# Changing a nanobody against a Bacillaceae glutaredoxin domain-containing protein

The target is a glutaredoxin domain-containing protein from Bacillaceae: MIMNTKVVIYTAEGCSFCIKQKEWLDNHSIEYKEKKVEFEKNRQELLEKKVLGVPYTIIKIEDEPNEITVAGFKLNKLESLLLED

The starting nanobody, numbered sequentially along its chain: QVQLQESGGGLVQAGGSLRLSCAASGSISSIKSMGWYRQAPGKEREFVAGINIDGVDLYADSVKGRFTISRDNAKNTVYLQMNSLKPEDTAVYYCAVTDRLSLRALLRPRSNDLYWGQGTQVTVSS

Structure prediction before any mutation:
């Protein structure tokens, strides 16, 4: 059975690394929810987390209590968390 | 056959530091990922930190900023530097290793994916 994994990415308009990360997710058929910081609620969420930039990625694995976060465009960490060997 | 030799546990005052070590040896053709887990009395074993052979690391939320995982690939040894220790960090700490590169394997291990150490007690007094 496939375990549910939810991916949320915070992005901004004009962010080239955000575009590259979304392309990487699409190329691997990984579903995600995009939260654009142009919407005030999304910007406020990042400020509360003390996050200074985009892309910022939150990964939630079903039944895993830890919220996994990746700051910036870090493909090797995404691969280690989202792809299987 | 994999043998894991853990060391570094003990009793420490709150705010103090400890450094755990776990050396792997035996018939391991390739250890890719190594991690630390802990189990407090009456609680389930929980993930603490993991690191793969490429140096990519991952931390449980409860220890971020206080604990640092590192490894020496030549010695197949993983370390856990524990700073700013709190009484709630009191637990038996377990080392585990796997031949999988994916850190997901440390978070959601399948049956028999991990080789486990015997555990070392960490006690943090107030």
């Amino acid at each position: 059975m496939i375990m549910n994994t939810k991916v949320v990415i915070y992005t901004a308009e004009g962010c080239s690394f955000c575009i590259k990360q979304k392309e990487w997710l699409d190329n691997h058929s990984i579903e995600y929810k995009e939260k654009k910081v142009e919407f005030e609620k999304n910007r406020q969420e990042l400020l509360e987390k003390k996050v200074l930039g985009v892309p910022y990625t939150i990964i939630k694995i079903e039944d895993e209590p830890n919220e996994i976060t990746v700051a910036g465009f870090k493909l090797n960490k995404l691969e280690s968390l989202l792809l299987e060997d | 056959q994999v043998q894991l030799q853990e060391s570094g546990g003990g009793l420490v005052q709150a705010g103090g530091s400890l450094r755990l070590s776990c050396a792997a040896s035996g018939s391991i053709s390739s250890i890719k990922s190594m991690g630390w887990y802990r189990q407090a009395p009456g609680k389930e074993r929980e993930f603490v930190a993991g690191i793969n052979i490429d140096g990519v690391d991952l931390y449980a939320d409860s220890v971020k900023g206080r604990f640092t995982i590192s490894r020496d690939n030549a010695k197949n040894t993983v370390y856990l530097q524990m700073n700013s220790l709190k009484p709630e960090d009191t637990a038996v700490y377990y080392c585990a290793v796997t031949d999988r590169l994916s850190l997901r394997a440390l978070l959601r291990p399948r049956s028999n994916d991990l080789y486990w150490g015997q555990g070392t007690q960490v006690t943090v007094s107030s």

All structures and binding effects here are model predictions, and experiments might show something different.

1. Changing Arg100 to Asn and Leu101 to His in the binder's CDR3 is predicted to be strongly deleterious. In the starting design, our first baseline, Arg100 rests against target Asp85 and the backbone of Leu101 hydrogen-bonds to it. The variant cannot be placed reliably on the target, and either change could be responsible.

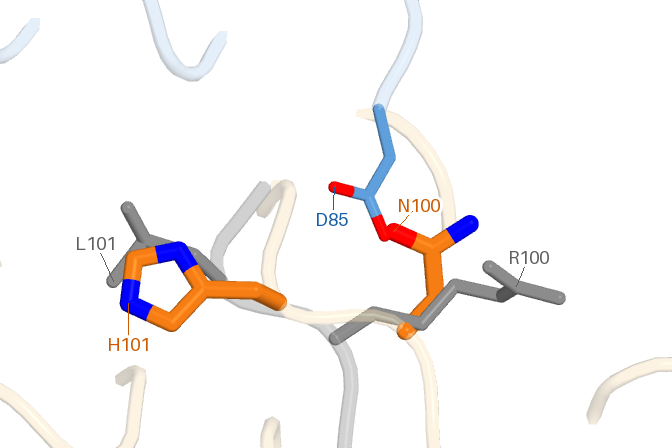
Arg100 to Asn and Leu101 to His near target Asp85, with old side chains in gray, new ones in orange and target residues in blue. Each close-up shows one of several predicted models, with close polar atoms joined by dashes; the description keeps to bonds found in a majority of the models.

2. Leu101 to Ile alone is predicted to be neutral. The hydrogen bond to target Asp85 survives, as suits a bond made by the backbone. Isoleucine adds some contact with Asp85 to no apparent benefit, so Leu101 stays.

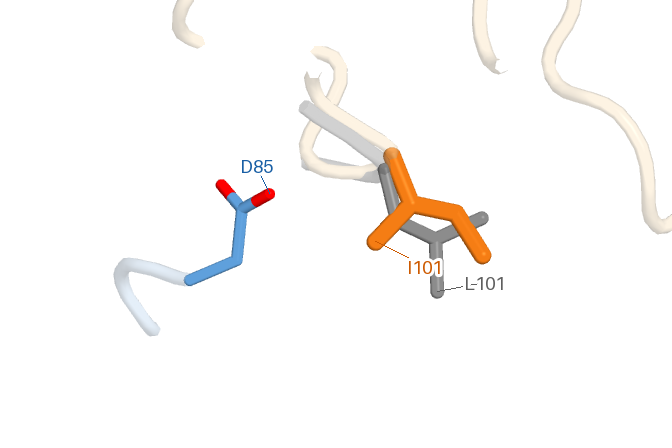
Leu101 to Ile beside target Asp85.

3. With Arg108 to Ser and Pro109 to Thr in CDR3, the variant scores above the baseline. Arg108 gives up contacts with target Ile61 and Glu62, serine only grazes target Met3, and neither residue at 109 makes a lasting contact. The binder's framework gains contacts with the target's Glu64–Asn66 loop, while its Asn52 and Asp61 lose hydrogen bonds. The nanobody may be settling differently, and both changes enter the baseline.

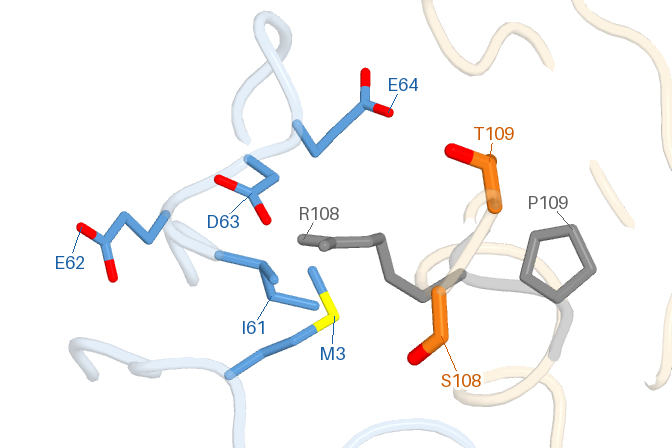
Arg108 to Ser and Pro109 to Thr, with target Met3 and Ile61 through Glu64.

4. Val56 to Ile, in CDR2, is predicted to be tolerated, with no real gain. Both branched hydrophobic side chains lie against Asn76 and Lys77 in a target helix, and the extra carbon finds no new partner. Val56 stays.

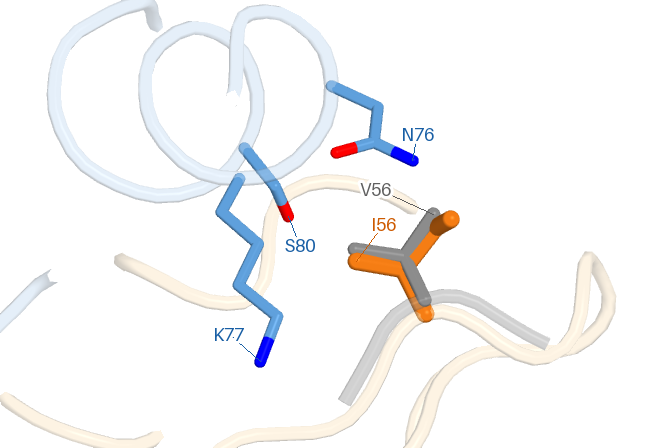
Val56 to Ile near target Asn76, Lys77 and Ser80.

5. Ser102 to Pro with Arg104 to Asp ranks far worse, and no dependable complex emerges. In the baseline, these CDR3 residues hydrogen-bond to target Thr5, Ser80, Leu81, Leu83 and Asp85. Proline lacks both serine's hydroxyl and a backbone NH, while aspartate brings negative charge toward the target's acidic tail. Either could explain the loss.

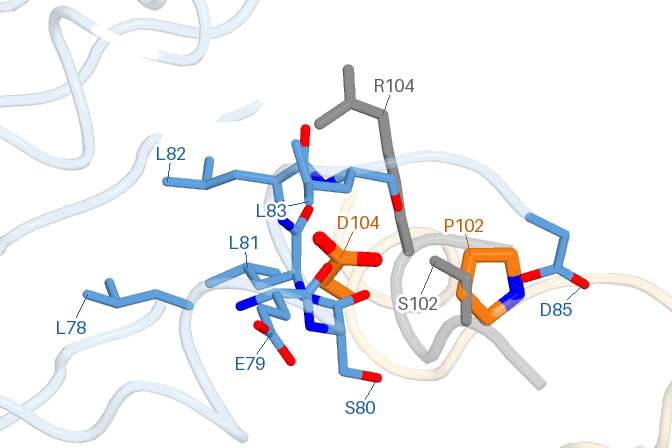
Ser102 to Pro and Arg104 to Asp, laid onto the baseline pose near target Leu78 through Leu83 and Asp85.

6. Asp57 to Glu, in CDR2, ranks level with the baseline. Aspartate makes a salt bridge and a backbone hydrogen bond with target Lys77, whereas the longer glutamate hardly reaches that residue. The contacts do not explain why losing these bonds costs so little. Asp57 is retained.

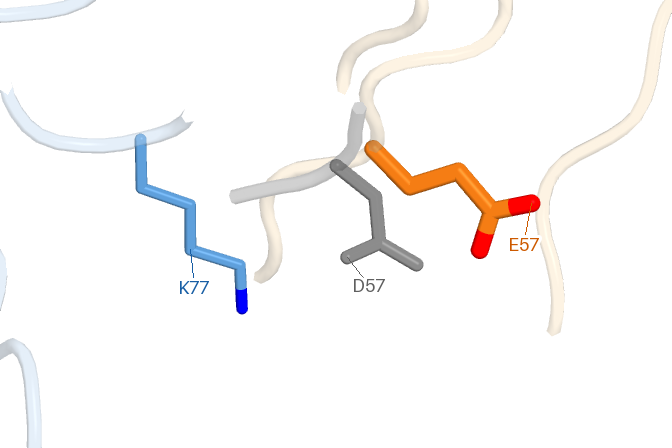
Asp57 to Glu beside target Lys77.

7. Arg100 to Lys together with Arg104 to Glu is predicted to be severely damaging. No convincing binding arrangement is found. Lysine keeps the positive charge next to target Asp85, but glutamate reverses the charge at 104 and cannot donate arginine's side-chain hydrogen bonds. That makes Glu104 the likelier culprit, though it is not tested alone.

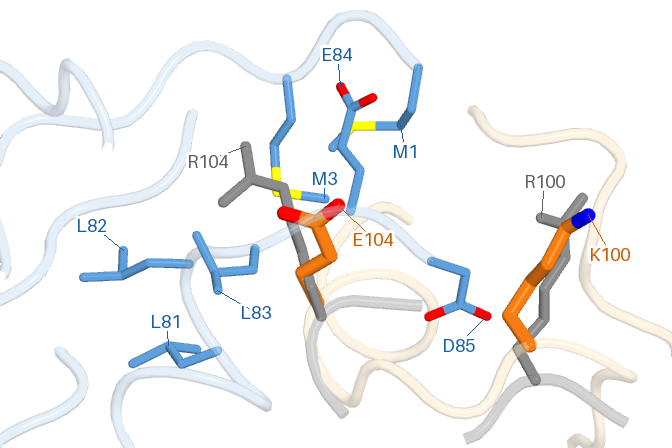
Arg100 to Lys and Arg104 to Glu, with target Met1, Met3 and Leu81 through Asp85.

8. The variant carrying Asp57 to Leu and Leu103 to Ile scores far below the baseline. Leu57 keeps the backbone bond to target Lys77 but cannot form the salt bridge. Ile103 keeps its bonds to target Ser80 and also touches Leu81, while several framework contacts disappear. Since Glu57 loses the same salt bridge harmlessly, that loss alone is an unlikely explanation.

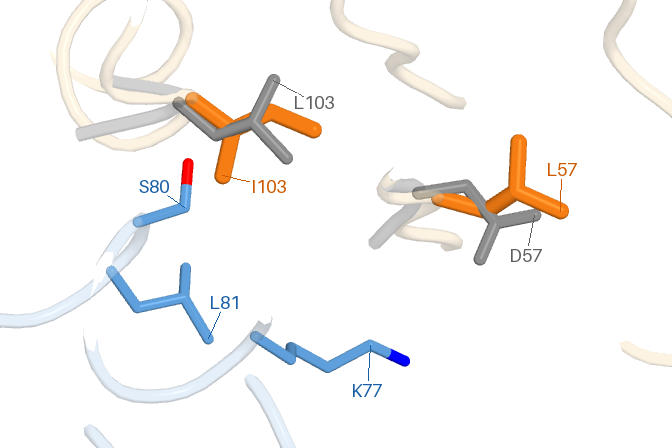
Asp57 to Leu and Leu103 to Ile near target Lys77, Ser80 and Leu81.

9. Leu103 to His with Arg104 to Tyr ranks lower. Both positions keep their backbone bonds to target Ser80. Tyrosine reaches target Ile2, Met3 and Glu84, but arginine's hydrogen bonds to Thr5 and Leu81 are gone. The ring may be a poor substitute for a flexible, multiple hydrogen-bond donor, although the polar His103 could also contribute.

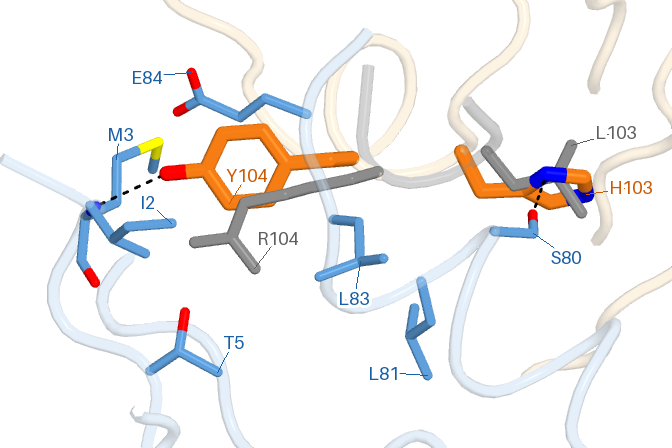
Leu103 to His and Arg104 to Tyr, with target Ile2, Met3, Thr5, Ser80, Leu81 and Glu84.

10. Leu58 to Ala, in CDR2, is predicted to be strongly beneficial. Leucine touches target Lys77 and Leu81, while alanine touches only Leu81. In CDR3, Ser102 exchanges its earlier hydrogen bonds for a side-chain bond to target Asp85, and Arg104 gains one to the backbone of target Met3. Removing bulk plausibly lets the binder sit more comfortably against the helix. Ala58 joins the baseline.

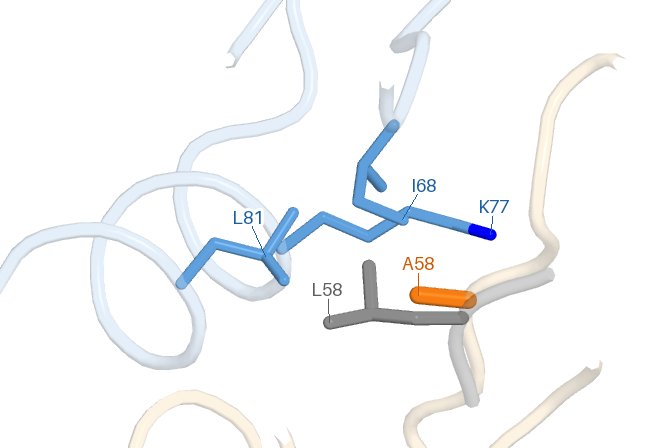
Leu58 to Ala among target Ile68, Lys77 and Leu81.

11. Combining Val56 to Ile with Ser111 to Asn in CDR3 ranks higher. Ile56 touches target Asn76 and Lys77, where valine now reaches only Lys77. Either residue at 111 just brushes target Met1. Binder residues 102–104 also gain contacts with target Leu81 and Leu83. Ile56 alone is neutral on an earlier baseline, so the credit cannot be assigned, and both changes are carried forward.

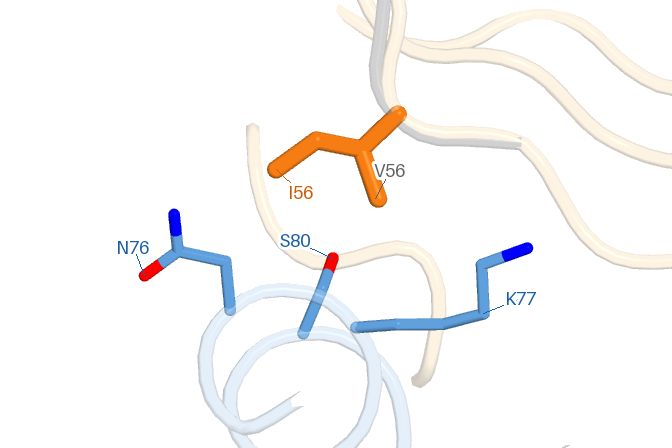
Val56 to Ile beside target Asn76, Lys77 and Ser80.

12. Leu107 to Trp and Arg110 to Tyr, both in CDR3, are predicted to be deleterious together. Tryptophan keeps leucine's hydrophobic partners, target Ile61, Ile68 and Leu81, and adds a hydrogen bond to Glu64. Tyrosine trades a bond to target Asp63 for one to Thr5. However, binder Arg104 loses contacts with target Met3, Leu81 and Leu83, suggesting that the rings disturb its fit.

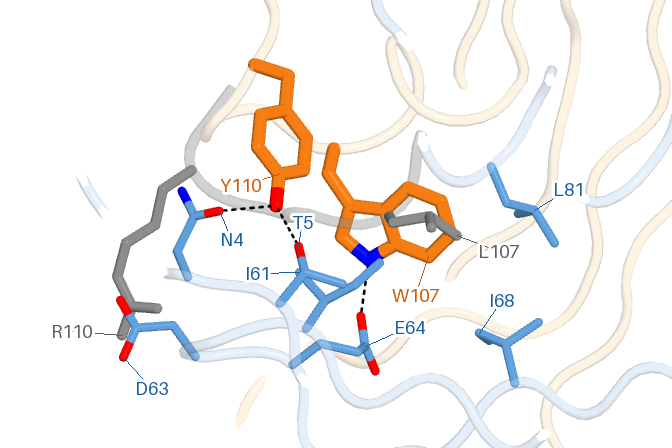
Leu107 to Trp and Arg110 to Tyr, with target Thr5, Ile61, Asp63, Glu64, Ile68 and Leu81.

13. Ile56 to Ser plus Leu107 to Lys ranks much worse, leaving the binder's position uncertain. Serine offers less surface to target Asn76 and Lys77. Lysine would put a charge against the hydrophobic patch of target Ile61, Ile68 and Leu81, which is probably costly, although the two effects cannot be separated.

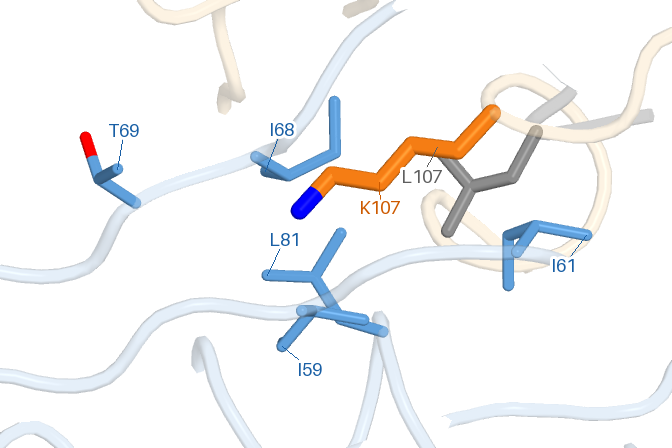
Leu107 to Lys, laid onto the baseline pose near target Ile59, Ile61, Ile68, Thr69 and Leu81.

14. Arg100 to Tyr with Leu101 to Ile scores below the baseline. Both positions still contact target Asp85, but residues 102–104 lose the contacts gained in variant 11. Ile101 alone is neutral on the starting design, so suspicion falls on Tyr100, which removes a positive charge beside the acidic tail.

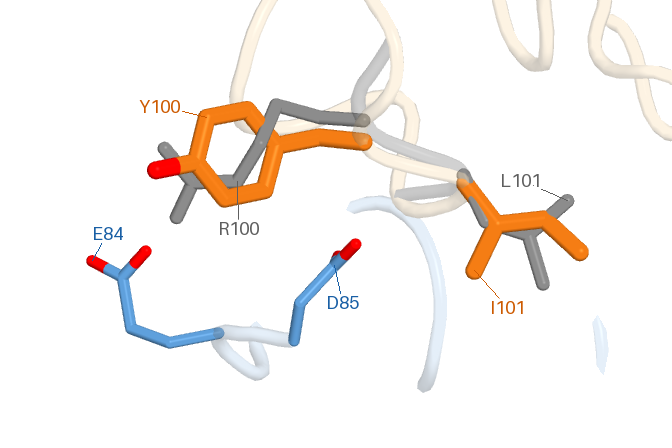
Arg100 to Tyr and Leu101 to Ile near target Glu84 and Asp85.

15. Ile56 to Met with Arg104 to Glu is predicted to be highly damaging, and the complex cannot be modelled with confidence. Methionine remains hydrophobic, like the isoleucine against target Asn76 and Lys77. Arg104, however, now forms a salt bridge with target Glu84 and hydrogen-bonds to Met3, Thr5 and Leu81. Glutamate would probably be repelled here, consistent with variants 5 and 7.

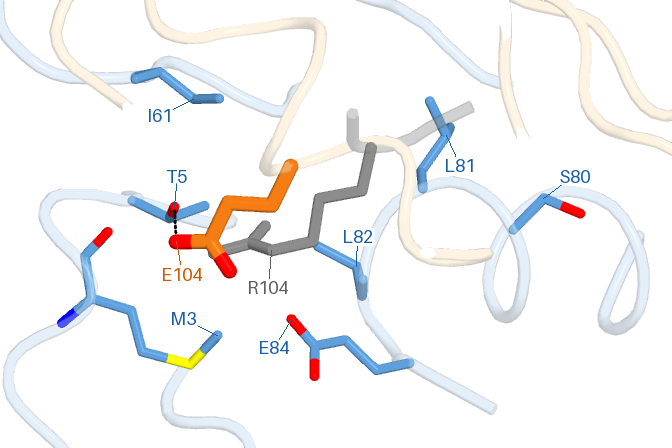
Arg104 to Glu, with target Met3, Thr5, Ser80, Leu81 and Glu84.

16. For Tyr59 to Leu, in CDR2, the predicted effect is neutral. Tyrosine only skims target Glu67, Ile68 and Thr69, and leucine only skims Ile68. This side chain seems to contribute little, and Tyr59 is kept.

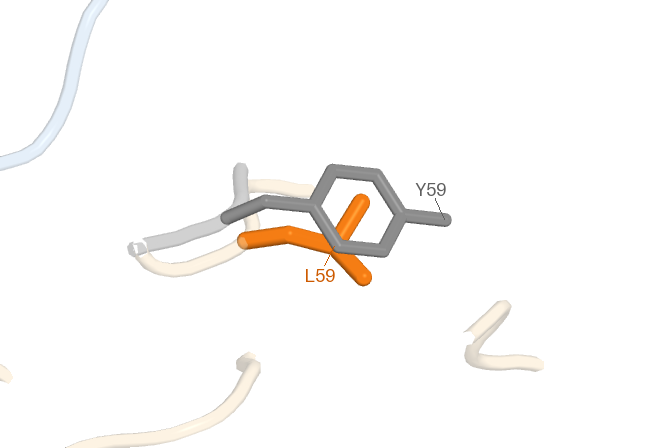
Tyr59 to Leu, with no target residue close enough to be drawn.

17. Arg104 to Lys with Leu107 to Val ranks worse. Lysine preserves the salt bridge with target Glu84 but loses the hydrogen bonds to Met3, Thr5 and Leu81. The shorter valine still touches target Ile61 and Ile68 but no longer reaches Leu81. Keeping charge and hydrophobicity appears insufficient when shape changes, though either change could dominate.

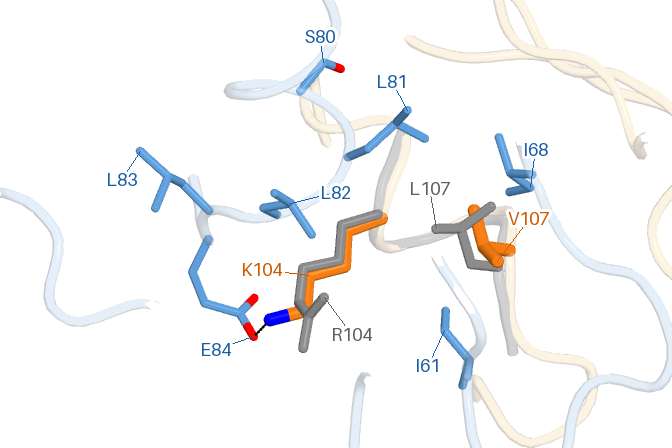
Arg104 to Lys and Leu107 to Val, with target Ile61, Ile68 and Ser80 through Glu84.

18. Leu103 to Lys alone is predicted to be strongly deleterious. Leucine lies against target Ser80 and Leu81, with its backbone bonded to Ser80. Lysine makes no persistent contact, and binder residues 101, 102 and 104 lose hydrogen bonds too. A charge here seems to unseat this stretch of CDR3.

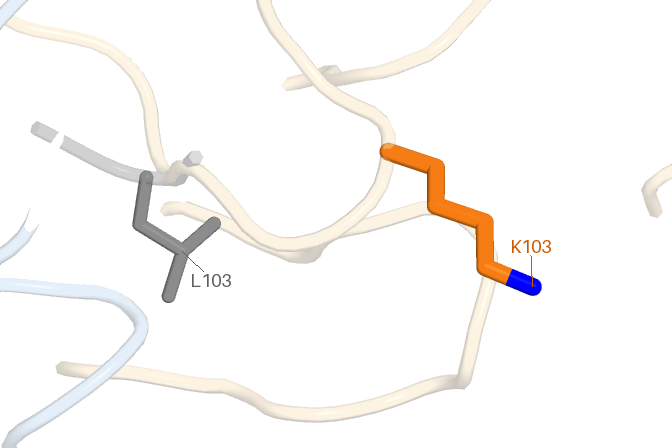
Leu103 to Lys, with the old binder laid onto the new pose and no target residue close enough to be drawn.

The best design overall is variant 11, which carries Val56 to Ile, Leu58 to Ala, Arg108 to Ser, Pro109 to Thr and Ser111 to Asn. It ranks far above the start, and its interface is predicted with confidence.

Its sequence is: QVQLQESGGGLVQAGGSLRLSCAASGSISSIKSMGWYRQAPGKEREFVAGINIDGIDAYADSVKGRFTISRDNAKNTVYLQMNSLKPEDTAVYYCAVTDRLSLRALLSTRNNDLYWGQGTQVTVSS

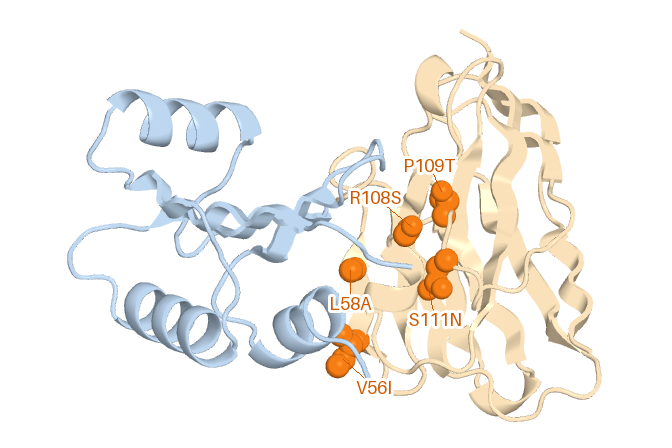
The whole final complex, with the target in pale blue, the binder in pale orange and side chains that differ from the start as orange spheres.

The predictions favor a binder whose CDR3 residues 100–104 follow the target from Ser80 to its acidic tail. They favor arginine at 100 and especially at 104, where it combines a salt bridge with several hydrogen bonds. Leucine or isoleucine serves at 101, and serine supplies hydrogen bonds at 102. Leucine suits 103, against target Ser80 and Leu81, and also 107, against target Ile61, Ile68 and Leu81. Ser108 and Thr109 are favored as a pair, and both bond to target Glu64 in the final model.

In CDR2, the predictions favor a small alanine at 58, accept valine or isoleucine at 56, and tolerate either acidic residue at 57. Framework residues complete the interface along target Pro65 to Thr69.

The clearest things to avoid are lysine at 103 and leucine's bulk at 58. On the evidence of paired changes only, the predictions also disfavor acids at 104, proline at 102, lysine at 107, and aromatic rings at 100, 104, 107 or 110.